# An antibody Fv and a NepR domain protein

The target is an anti-sigma factor NepR domain-containing protein from Micrococcales.

Target sequence: MSWTKTRSQIAHTKRRDPNADTTELTRQLKAERLEDYIERVVNAAPPLTSEQRDRIAALLRPAGAHE

Starting Fv, numbered sequentially along its heavy (H:) and light (L:) chains: VH: EVQLVESGGGLVQPGGSLRLSCAASGFTISDYYMNWVRQAPGKGLEWVGEISSKASGSTTHYAESVKGRFTISRDDSKNSLYLQMNSLKTEDTAVYYCARIRNEDSYGGYGGLYLDPWGQGTTVTVSS VL: DIVMTQTPLSLSVTPGQPASISCKSSQSNDDEILPLFLNWVLQKPGQSPQRLIYEASNRFSGVPDRFSGSGSGTDFTLKISRVEAEDVGVYYCMQLFGQITFGQGTKLEIK

In silico complex, binder last:
Amino acid sequence: MSWTKTRSQIAHTKRRDPNADTTELTRQLKAERLEDYIERVVNAAPPLTSEQRDRIAALLRPAGAHE
Amino acid sequence: EVQLVESGGGLVQPGGSLRLSCAASGFTISDYYMNWVRQAPGKGLEWVGEISSKASGSTTHYAESVKGRFTISRDDSKNSLYLQMNSLKTEDTAVYYCARIRNEDSYGGYGGLYLDPWGQGTTVTVSS
Amino acid sequence: DIVMTQTPLSLSVTPGQPASISCKSSQSNDDEILPLFLNWVLQKPGQSPQRLIYEASNRFSGVPDRFSGSGSGTDFTLKISRVEAEDVGVYYCMQLFGQITFGQGTKLEIK
Repeated sequence: MSWTKTRSQIAHTKRRDPNADTTELTRQLKAERLEDYIERVVNAAPPLTSEQRDRIAALLRPAGAHE
Repeated sequence: EVQLVESGGGLVQPGGSLRLSCAASGFTISDYYMNWVRQAPGKGLEWVGEISSKASGSTTHYAESVKGRFTISRDDSKNSLYLQMNSLKTEDTAVYYCARIRNEDSYGGYGGLYLDPWGQGTTVTVSS
Repeated sequence: DIVMTQTPLSLSVTPGQPASISCKSSQSNDDEILPLFLNWVLQKPGQSPQRLIYEASNRFSGVPDRFSGSGSGTDFTLKISRVEAEDVGVYYCMQLFGQITFGQGTKLEIK
């Protein structure tokens, strides 16, 4: 999955420059790992109910967001 | 079966030069980051340097203790890694291992980031 | 460079008893992802290093389940639930987050 490529990119960046800012790559890594985990859970038995899926989706919305 | 075999070690005087070889089989060496790691007698493991995959530009990085004296290269046609050691010091006396960084996923699943395989090592002795 | 500090440096264990090895990293700014780069290796007497644990807690195939790794942030532990004679050797933690660095090693002996 793509998160292992992002991990390798972080390592390569830090080996070139120990002081490099890898904040954006770390954010990307965290998102990719979460996406991968969710995908595996969704494809596993027993499947999540519609209500469970809706509650998980709500966790990703910012507080007070319009829409 | 993946394998790494180091060769070229021996006895050399301070200030001398030596070239180590690391032959890879069972995989294409240019697809991976390759590393040299050394171990002085009775001491722990010390990273020496790396060469990145061909896709990542075949760039090299070195430990400060060897920078400017050691050079890592790769010959894709021989599927081999090299360590050219110049201006050798007694502190360079060690067993030298080559090792592959593995971080590739087979099917888009999770893979680890780790050194595998390691070679069996070749001994360099720098002594008067 | 990231400094990896192991304790103890030497450990003498009666067969069948547990062993525990600590590894602490000097890394402070990215320690939430550091476990993803943390490995344990074993060097048995007269041999090259061999893989044991990756991503702080995952055993490689063929590694007995009496070995377990744990940790988060900058503090990591390798445990052997019941030490056997074949477990003798030097254990290293190592990280691949930046330039590769190893702990000093922990020599495990049977007494």

Every structure and binding effect described here is predicted by computation rather than measured.

## Around the target's Arg15 and Arg7

What happens when we change H:isoleucine 101 to glutamate in CDR-H3? Predicted affinity is much higher. Isoleucine only grazes the target's Arg15, whereas glutamate forms a salt bridge with it and a hydrogen bond to the target's His12. A polar partner probably suits these side chains better than a hydrocarbon does. This variant becomes the parent sequence, on which later rounds build.

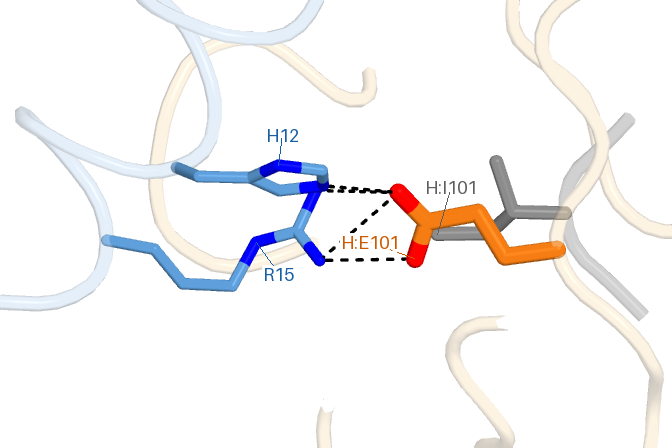
H:isoleucine 101 to glutamate, with the old side chain gray, the new one orange and the target's His12 and Arg15 blue. Only one of the repeated predictions is pictured each time, with dashes for its possible hydrogen bonds; only those that persist from model to model count as bonds in the text.

What about L:glutamate 55 to proline in CDR-L2? The variant is predicted to bind more weakly, so the parent sequence stays. Glutamate has a salt bridge to the target's Arg7, while proline finds no lasting contact, and the binder shifts position. The lost charge pair is a likely cause, though proline's constrained backbone may contribute.

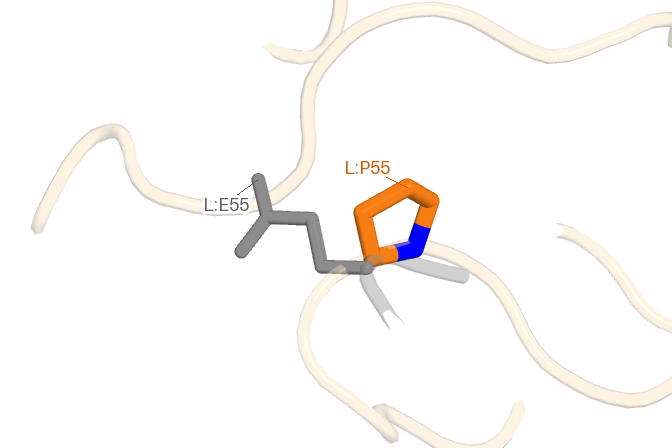
L:glutamate 55 to proline, with the old binder overlaid on the new pose and no target residue near enough to draw.

How does H:leucine 113 to valine, in CDR-H3, fare? It is predicted to impair binding and is dropped. Leucine rests against the target's Arg7, which the shorter valine scarcely reaches, and H:Glu101 and H:Asn103 lose hydrogen bonds. Arginine offers a hydrocarbon stem as well as a charge, and leucine's length may help it use that surface.

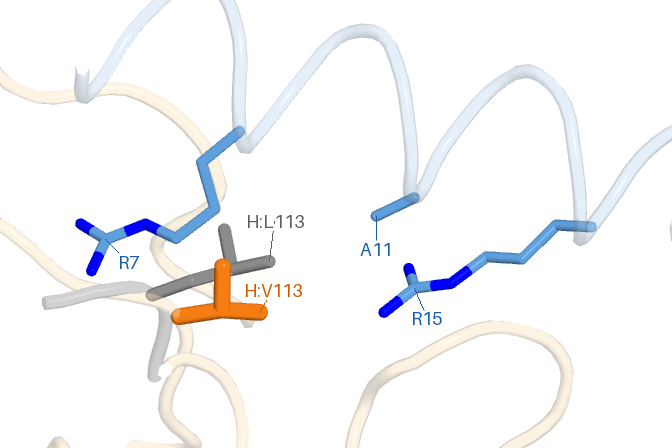
H:leucine 113 to valine, beside the target's Arg7, Ala11 and Arg15.

## Along the target's helix from Thr4 to Arg15

What if we combine H:aspartate 105 to asparagine, L:phenylalanine 37 to arginine, L:glycine 98 to alanine and L:isoleucine 100 to tryptophan? Predicted affinity is far lower, and none is kept. In the parent sequence, L:Phe37 in CDR-L1 covers the target's Arg7, Ile10 and Ala11, and the L:Gly98 backbone in CDR-L3 hydrogen-bonds to its Arg15. The other two residues touch only lightly. No reliable arrangement emerges for the variant, so repulsion between L:Arg37 and this basic helix is only one possible explanation.

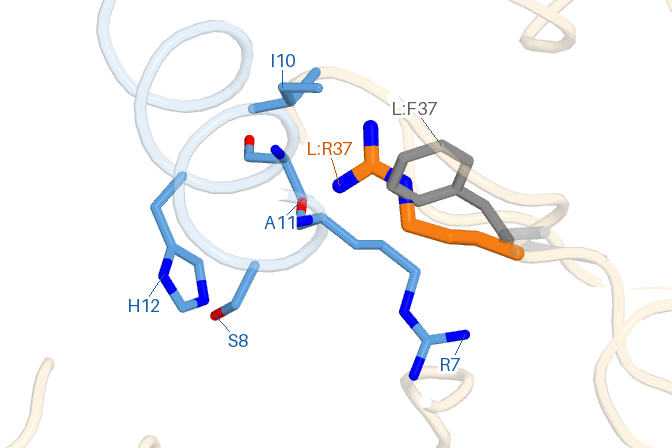
L:phenylalanine 37 to arginine, overlaid on the earlier pose near the target's Arg7, Ile10 and Ala11.

And H:asparagine 35 to arginine, H:asparagine 103 to aspartate, L:aspartate 30 to serine and L:phenylalanine 37 to arginine? This set is predicted to weaken binding greatly and is discarded. H:Asn35 and L:Asp30 hardly meet the target, but H:Asn103 hydrogen-bonds to its Thr4 backbone and Arg7, and the L:Phe37 ring is again removed. The new complex is too uncertain to supply contacts. Sharing L:Arg37 with the previous round makes that replacement a suspect without isolating it.

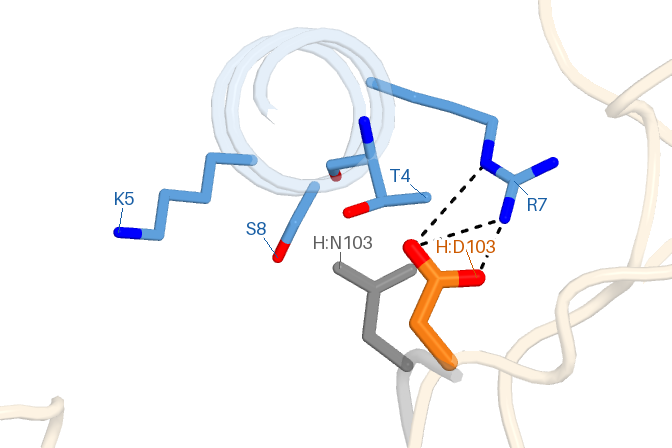
H:asparagine 103 to aspartate, with the target's Thr4, Lys5, Arg7 and Ser8.

What would you expect from H:asparagine 103 to aspartate, L:isoleucine 33 to proline, L:phenylalanine 37 to tyrosine and L:phenylalanine 97 to serine? Predicted affinity is about the same, and the parent sequence stands. L:Pro33 and L:Ser97 give up most of their predecessors' packing. However, L:Tyr37 keeps a ring against the target's Arg7 and Ala11 and adds a hydrogen bond to the Arg7 backbone, while H:Asp103 bonds to the target's Ser8. Gains and losses may cancel.

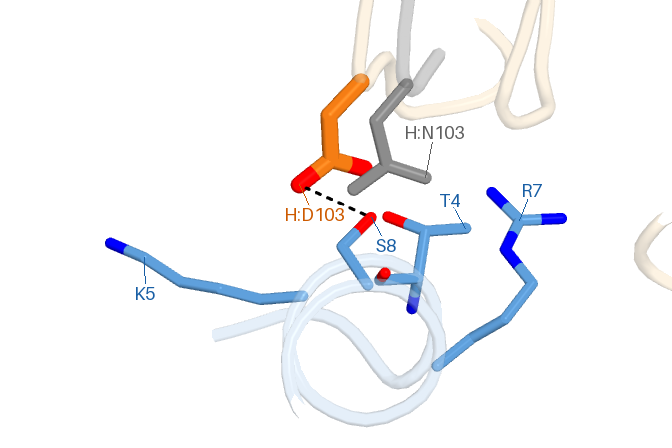
H:asparagine 103 to aspartate, near the target's Thr4, Lys5, Arg7 and Ser8.

What does L:phenylalanine 97 to serine do alone? The variant is predicted to bind far more weakly and is set aside. This CDR-L3 ring lies against the target's Ile10 and Lys14, whereas serine merely brushes its Ala11 and Arg15. The binder moves, and H:Tyr33 loses its hydrogen bond to the target's His12. The ring seems to seat this parent sequence. The accompanying replacements in the previous round apparently compensate for its loss, though we cannot say which.

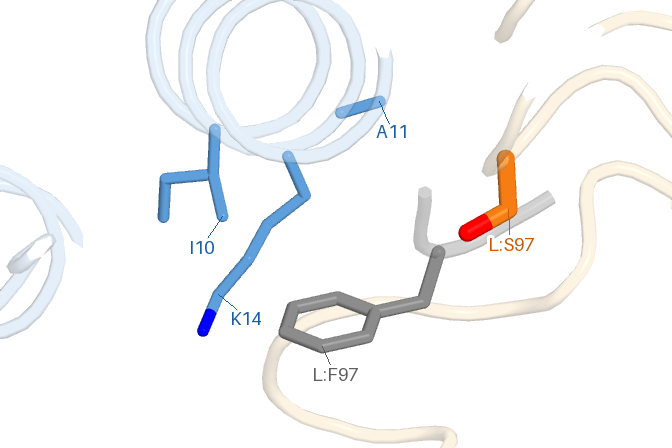
L:phenylalanine 97 to serine, beside the target's Ile10, Ala11 and Lys14.

How does the binder respond to H:glutamate 50 to glutamine in CDR-H2? Predicted affinity is essentially unchanged, and glutamate stays. The salt bridge to the target's Arg15 becomes a hydrogen bond, packing persists, and L:Gln99 gains a bond to that arginine's backbone. A neutral polar partner appears sufficient, perhaps because H:Glu101 still supplies a charge.

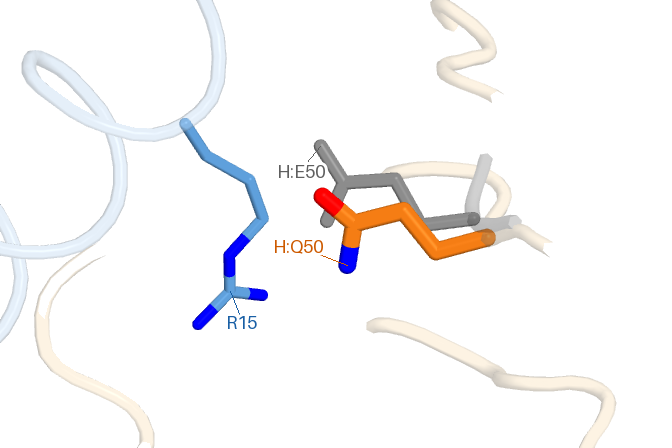
H:glutamate 50 to glutamine, next to the target's Arg15.

What follows from L:phenylalanine 37 to aspartate? It is predicted to weaken binding and is not retained. Aspartate forms a salt bridge with the target's Arg7 but surrenders the ring's packing across Arg7, Ile10 and Ala11. H:Asn103 also loses its bond to that arginine. The new charge pair apparently cannot repay the loss of broad aromatic contact.

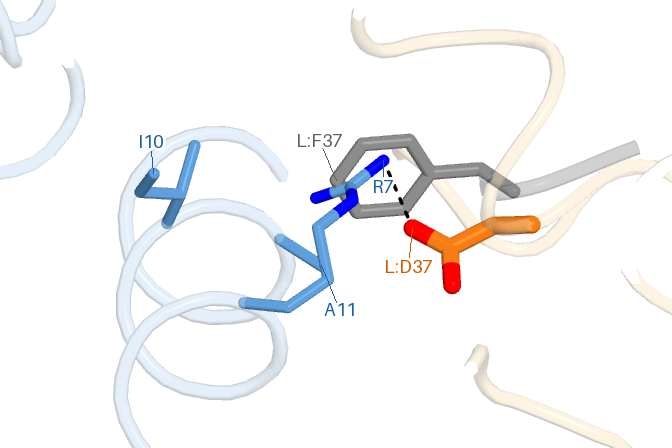
L:phenylalanine 37 to aspartate, with the target's Arg7, Ile10 and Ala11.

## The CDR-L1 and CDR-H3 loops

What about L:aspartate 31 to alanine in CDR-L1? The variant is predicted to bind more tightly and becomes the parent sequence. Neither side chain holds a stable contact with the target, and elsewhere H:Asn103 simply loses packing against the target's Ser8. The contacts do not explain this gain.

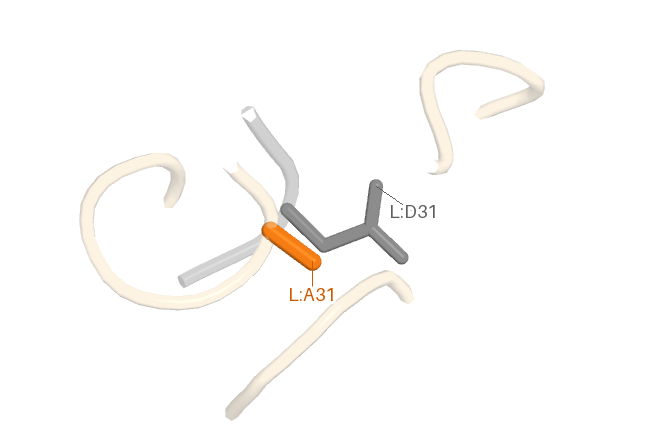
L:aspartate 31 to alanine, with no target residue close enough to show.

Where do H:asparagine 103 to aspartate, H:tyrosine 107 to glycine, H:tyrosine 110 to aspartate and L:glutamate 32 to aspartate take us? Together they are predicted to improve binding, and all enter the parent sequence. H:Asn103 bonds to the target's Thr4, Arg7 and Ser8, whereas H:Asp103 engages its His12, and neighbouring H:Glu104 gains contacts with its Thr4 and Lys5. The tyrosines have little or no contact to lose, and L:Asp32 preserves the salt bridge to the target's Lys30. A more acidic CDR-H3 may settle better along the basic helix, but no single replacement can take the credit.

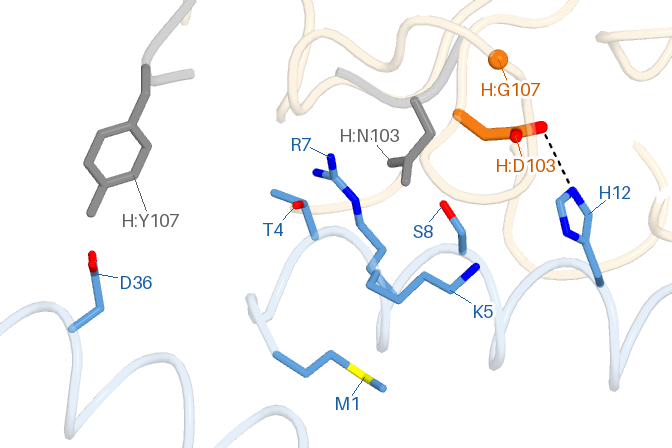
H:asparagine 103 to aspartate and H:tyrosine 107 to glycine, with target residues including Thr4, Lys5, Ser8, His12 and Asp36.

How does L:leucine 36 to glutamine, in CDR-L1, compare? Predicted affinity is lower, so leucine remains. Glutamine keeps the backbone hydrogen bond to the target's Arg7 and the packing against its Arg33, but loses contact with its Trp3. A nonpolar side chain probably suits that indole ring better.

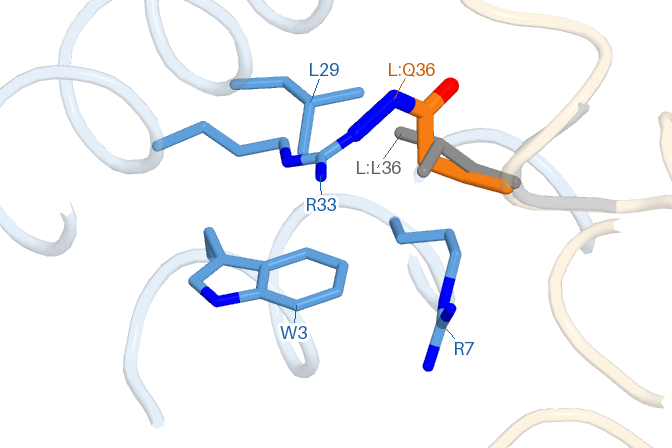
L:leucine 36 to glutamine, among the target's Trp3, Arg7, Leu29 and Arg33.

## Around the target's Arg15, Lys30 and Lys14

What happens with H:glutamate 50 to aspartate? Predicted binding holds roughly level, and the parent sequence is unchanged. The shorter acid keeps the salt bridge to the target's Arg15 but no longer lies against it, while H:His61 picks up packing there. This position seems to accept polar partners of differing length and charge.

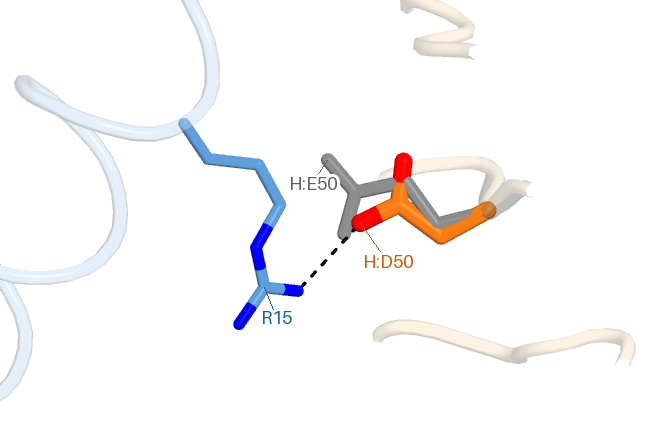
H:glutamate 50 to aspartate, beside the target's Arg15.

And L:aspartate 32 to tryptophan in CDR-L1? This replacement is predicted to impair binding and is left behind. Tryptophan leans on the target's Thr26 and Lys30, but the salt bridge to that lysine disappears, as does the hold of H:Asp103 on the target's His12. Since glutamate and aspartate both make the bridge, charge probably matters more here than bulk.

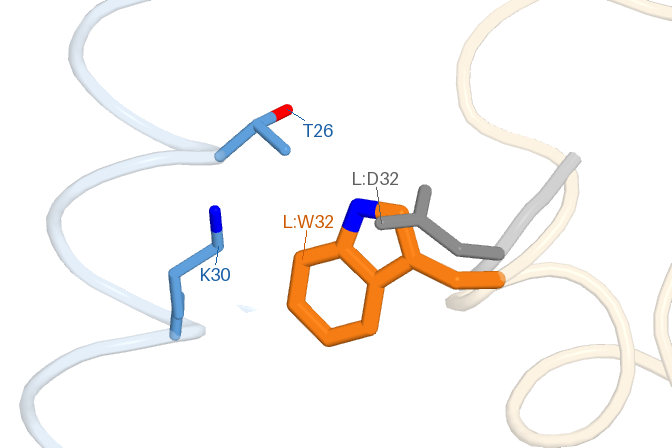
L:aspartate 32 to tryptophan, with the target's Thr26 and Lys30.

What do you expect of H:glutamate 101 to glutamine? Predicted affinity barely moves, and glutamate is retained. Glutamine hydrogen-bonds to the target's Arg15, without the salt bridge or the bond to its His12. The large predicted gain over isoleucine in the first round may therefore owe more to polar bonding than to charge itself.

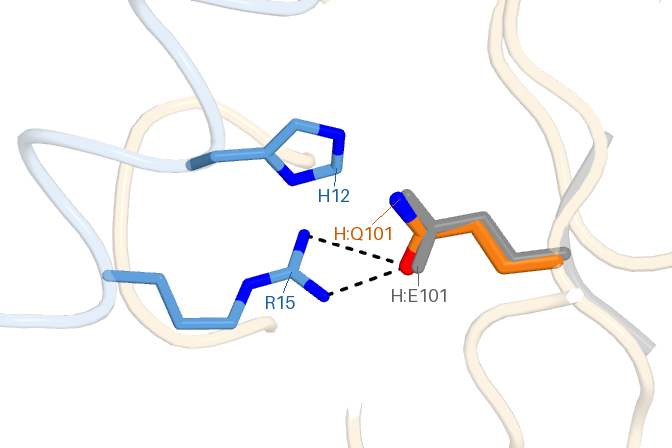
H:glutamate 101 to glutamine, near the target's His12 and Arg15.

What comes of L:aspartate 32 to glutamine, L:isoleucine 33 to leucine, L:phenylalanine 37 to isoleucine and L:phenylalanine 97 to aspartate? The variant is predicted to bind much more weakly and is not carried forward. The binder shifts, L:Gln32 lets go of the target's Lys30, and L:Leu33 meets its Arg7 and Ile10 instead of Thr26 and Leu29. L:Ile37 retains only the Arg7 contact, while L:Asp97 trades packing for a salt bridge to the target's Lys14. Losing the aromatic rings plausibly contributes, but the effects cannot be separated.

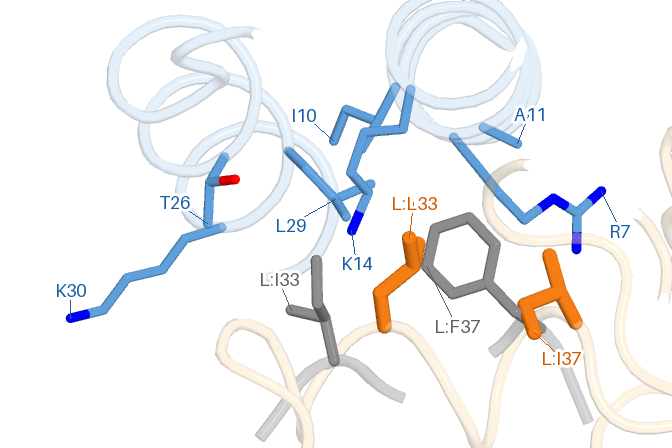
L:isoleucine 33 to leucine and L:phenylalanine 37 to isoleucine, with target residues including Arg7, Ile10, Ala11, Thr26 and Leu29.

## The whole interface

The best design comes from the eleventh round and has far higher predicted affinity than the start. It carries H:Glu101, H:Asp103, H:Gly107, H:Asp110, L:Ala31 and L:Asp32.

Final sequence: VH: EVQLVESGGGLVQPGGSLRLSCAASGFTISDYYMNWVRQAPGKGLEWVGEISSKASGSTTHYAESVKGRFTISRDDSKNSLYLQMNSLKTEDTAVYYCARERDEDSGGGDGGLYLDPWGQGTTVTVSS VL: DIVMTQTPLSLSVTPGQPASISCKSSQSNDADILPLFLNWVLQKPGQSPQRLIYEASNRFSGVPDRFSGSGSGTDFTLKISRVEAEDVGVYYCMQLFGQITFGQGTKLEIK

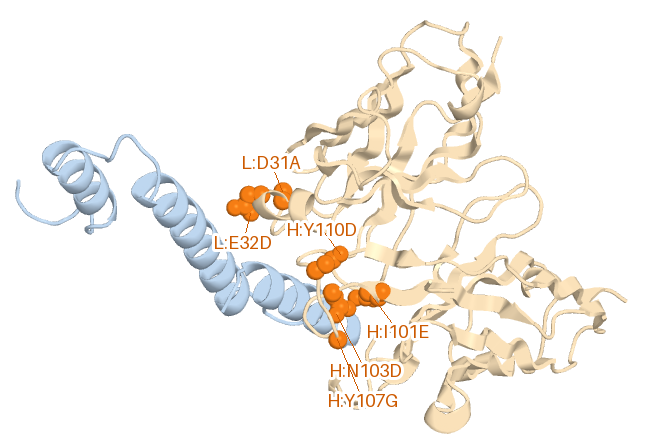
The final complex, with the target pale blue, the binder pale orange and side chains that differ from the start as orange spheres.

So what does this target want? The predictions favor polar partners for its Arg15 at H:50 and H:101, where either glutamate can individually give way to glutamine. They also favor an acid at L:32 facing its Lys30. In the best model, H:Tyr33 meets the target's His12, and an acidic stretch from H:Asp103 to H:Asp105 runs along its Lys5, Ser8 and His12, although their separate contributions are unresolved.

The predictions favor nonpolar packing alongside those charges. The target's Arg7 is served by a salt bridge from L:Glu55 together with the reach of H:Leu113 and an aromatic ring at L:37. L:Phe97 covers its Ile10 and Lys14, L:Leu36 meets its Trp3, and L:Ile33 rests on its Thr26 and Leu29.

The same predictions argue against isoleucine at H:101, a shorter side chain at H:113, glutamine at L:36, and nonpolar replacements for the acids at L:32 and L:55. Basic as this surface is, they give no support for trading an aromatic ring at L:37 or L:97 for another salt bridge.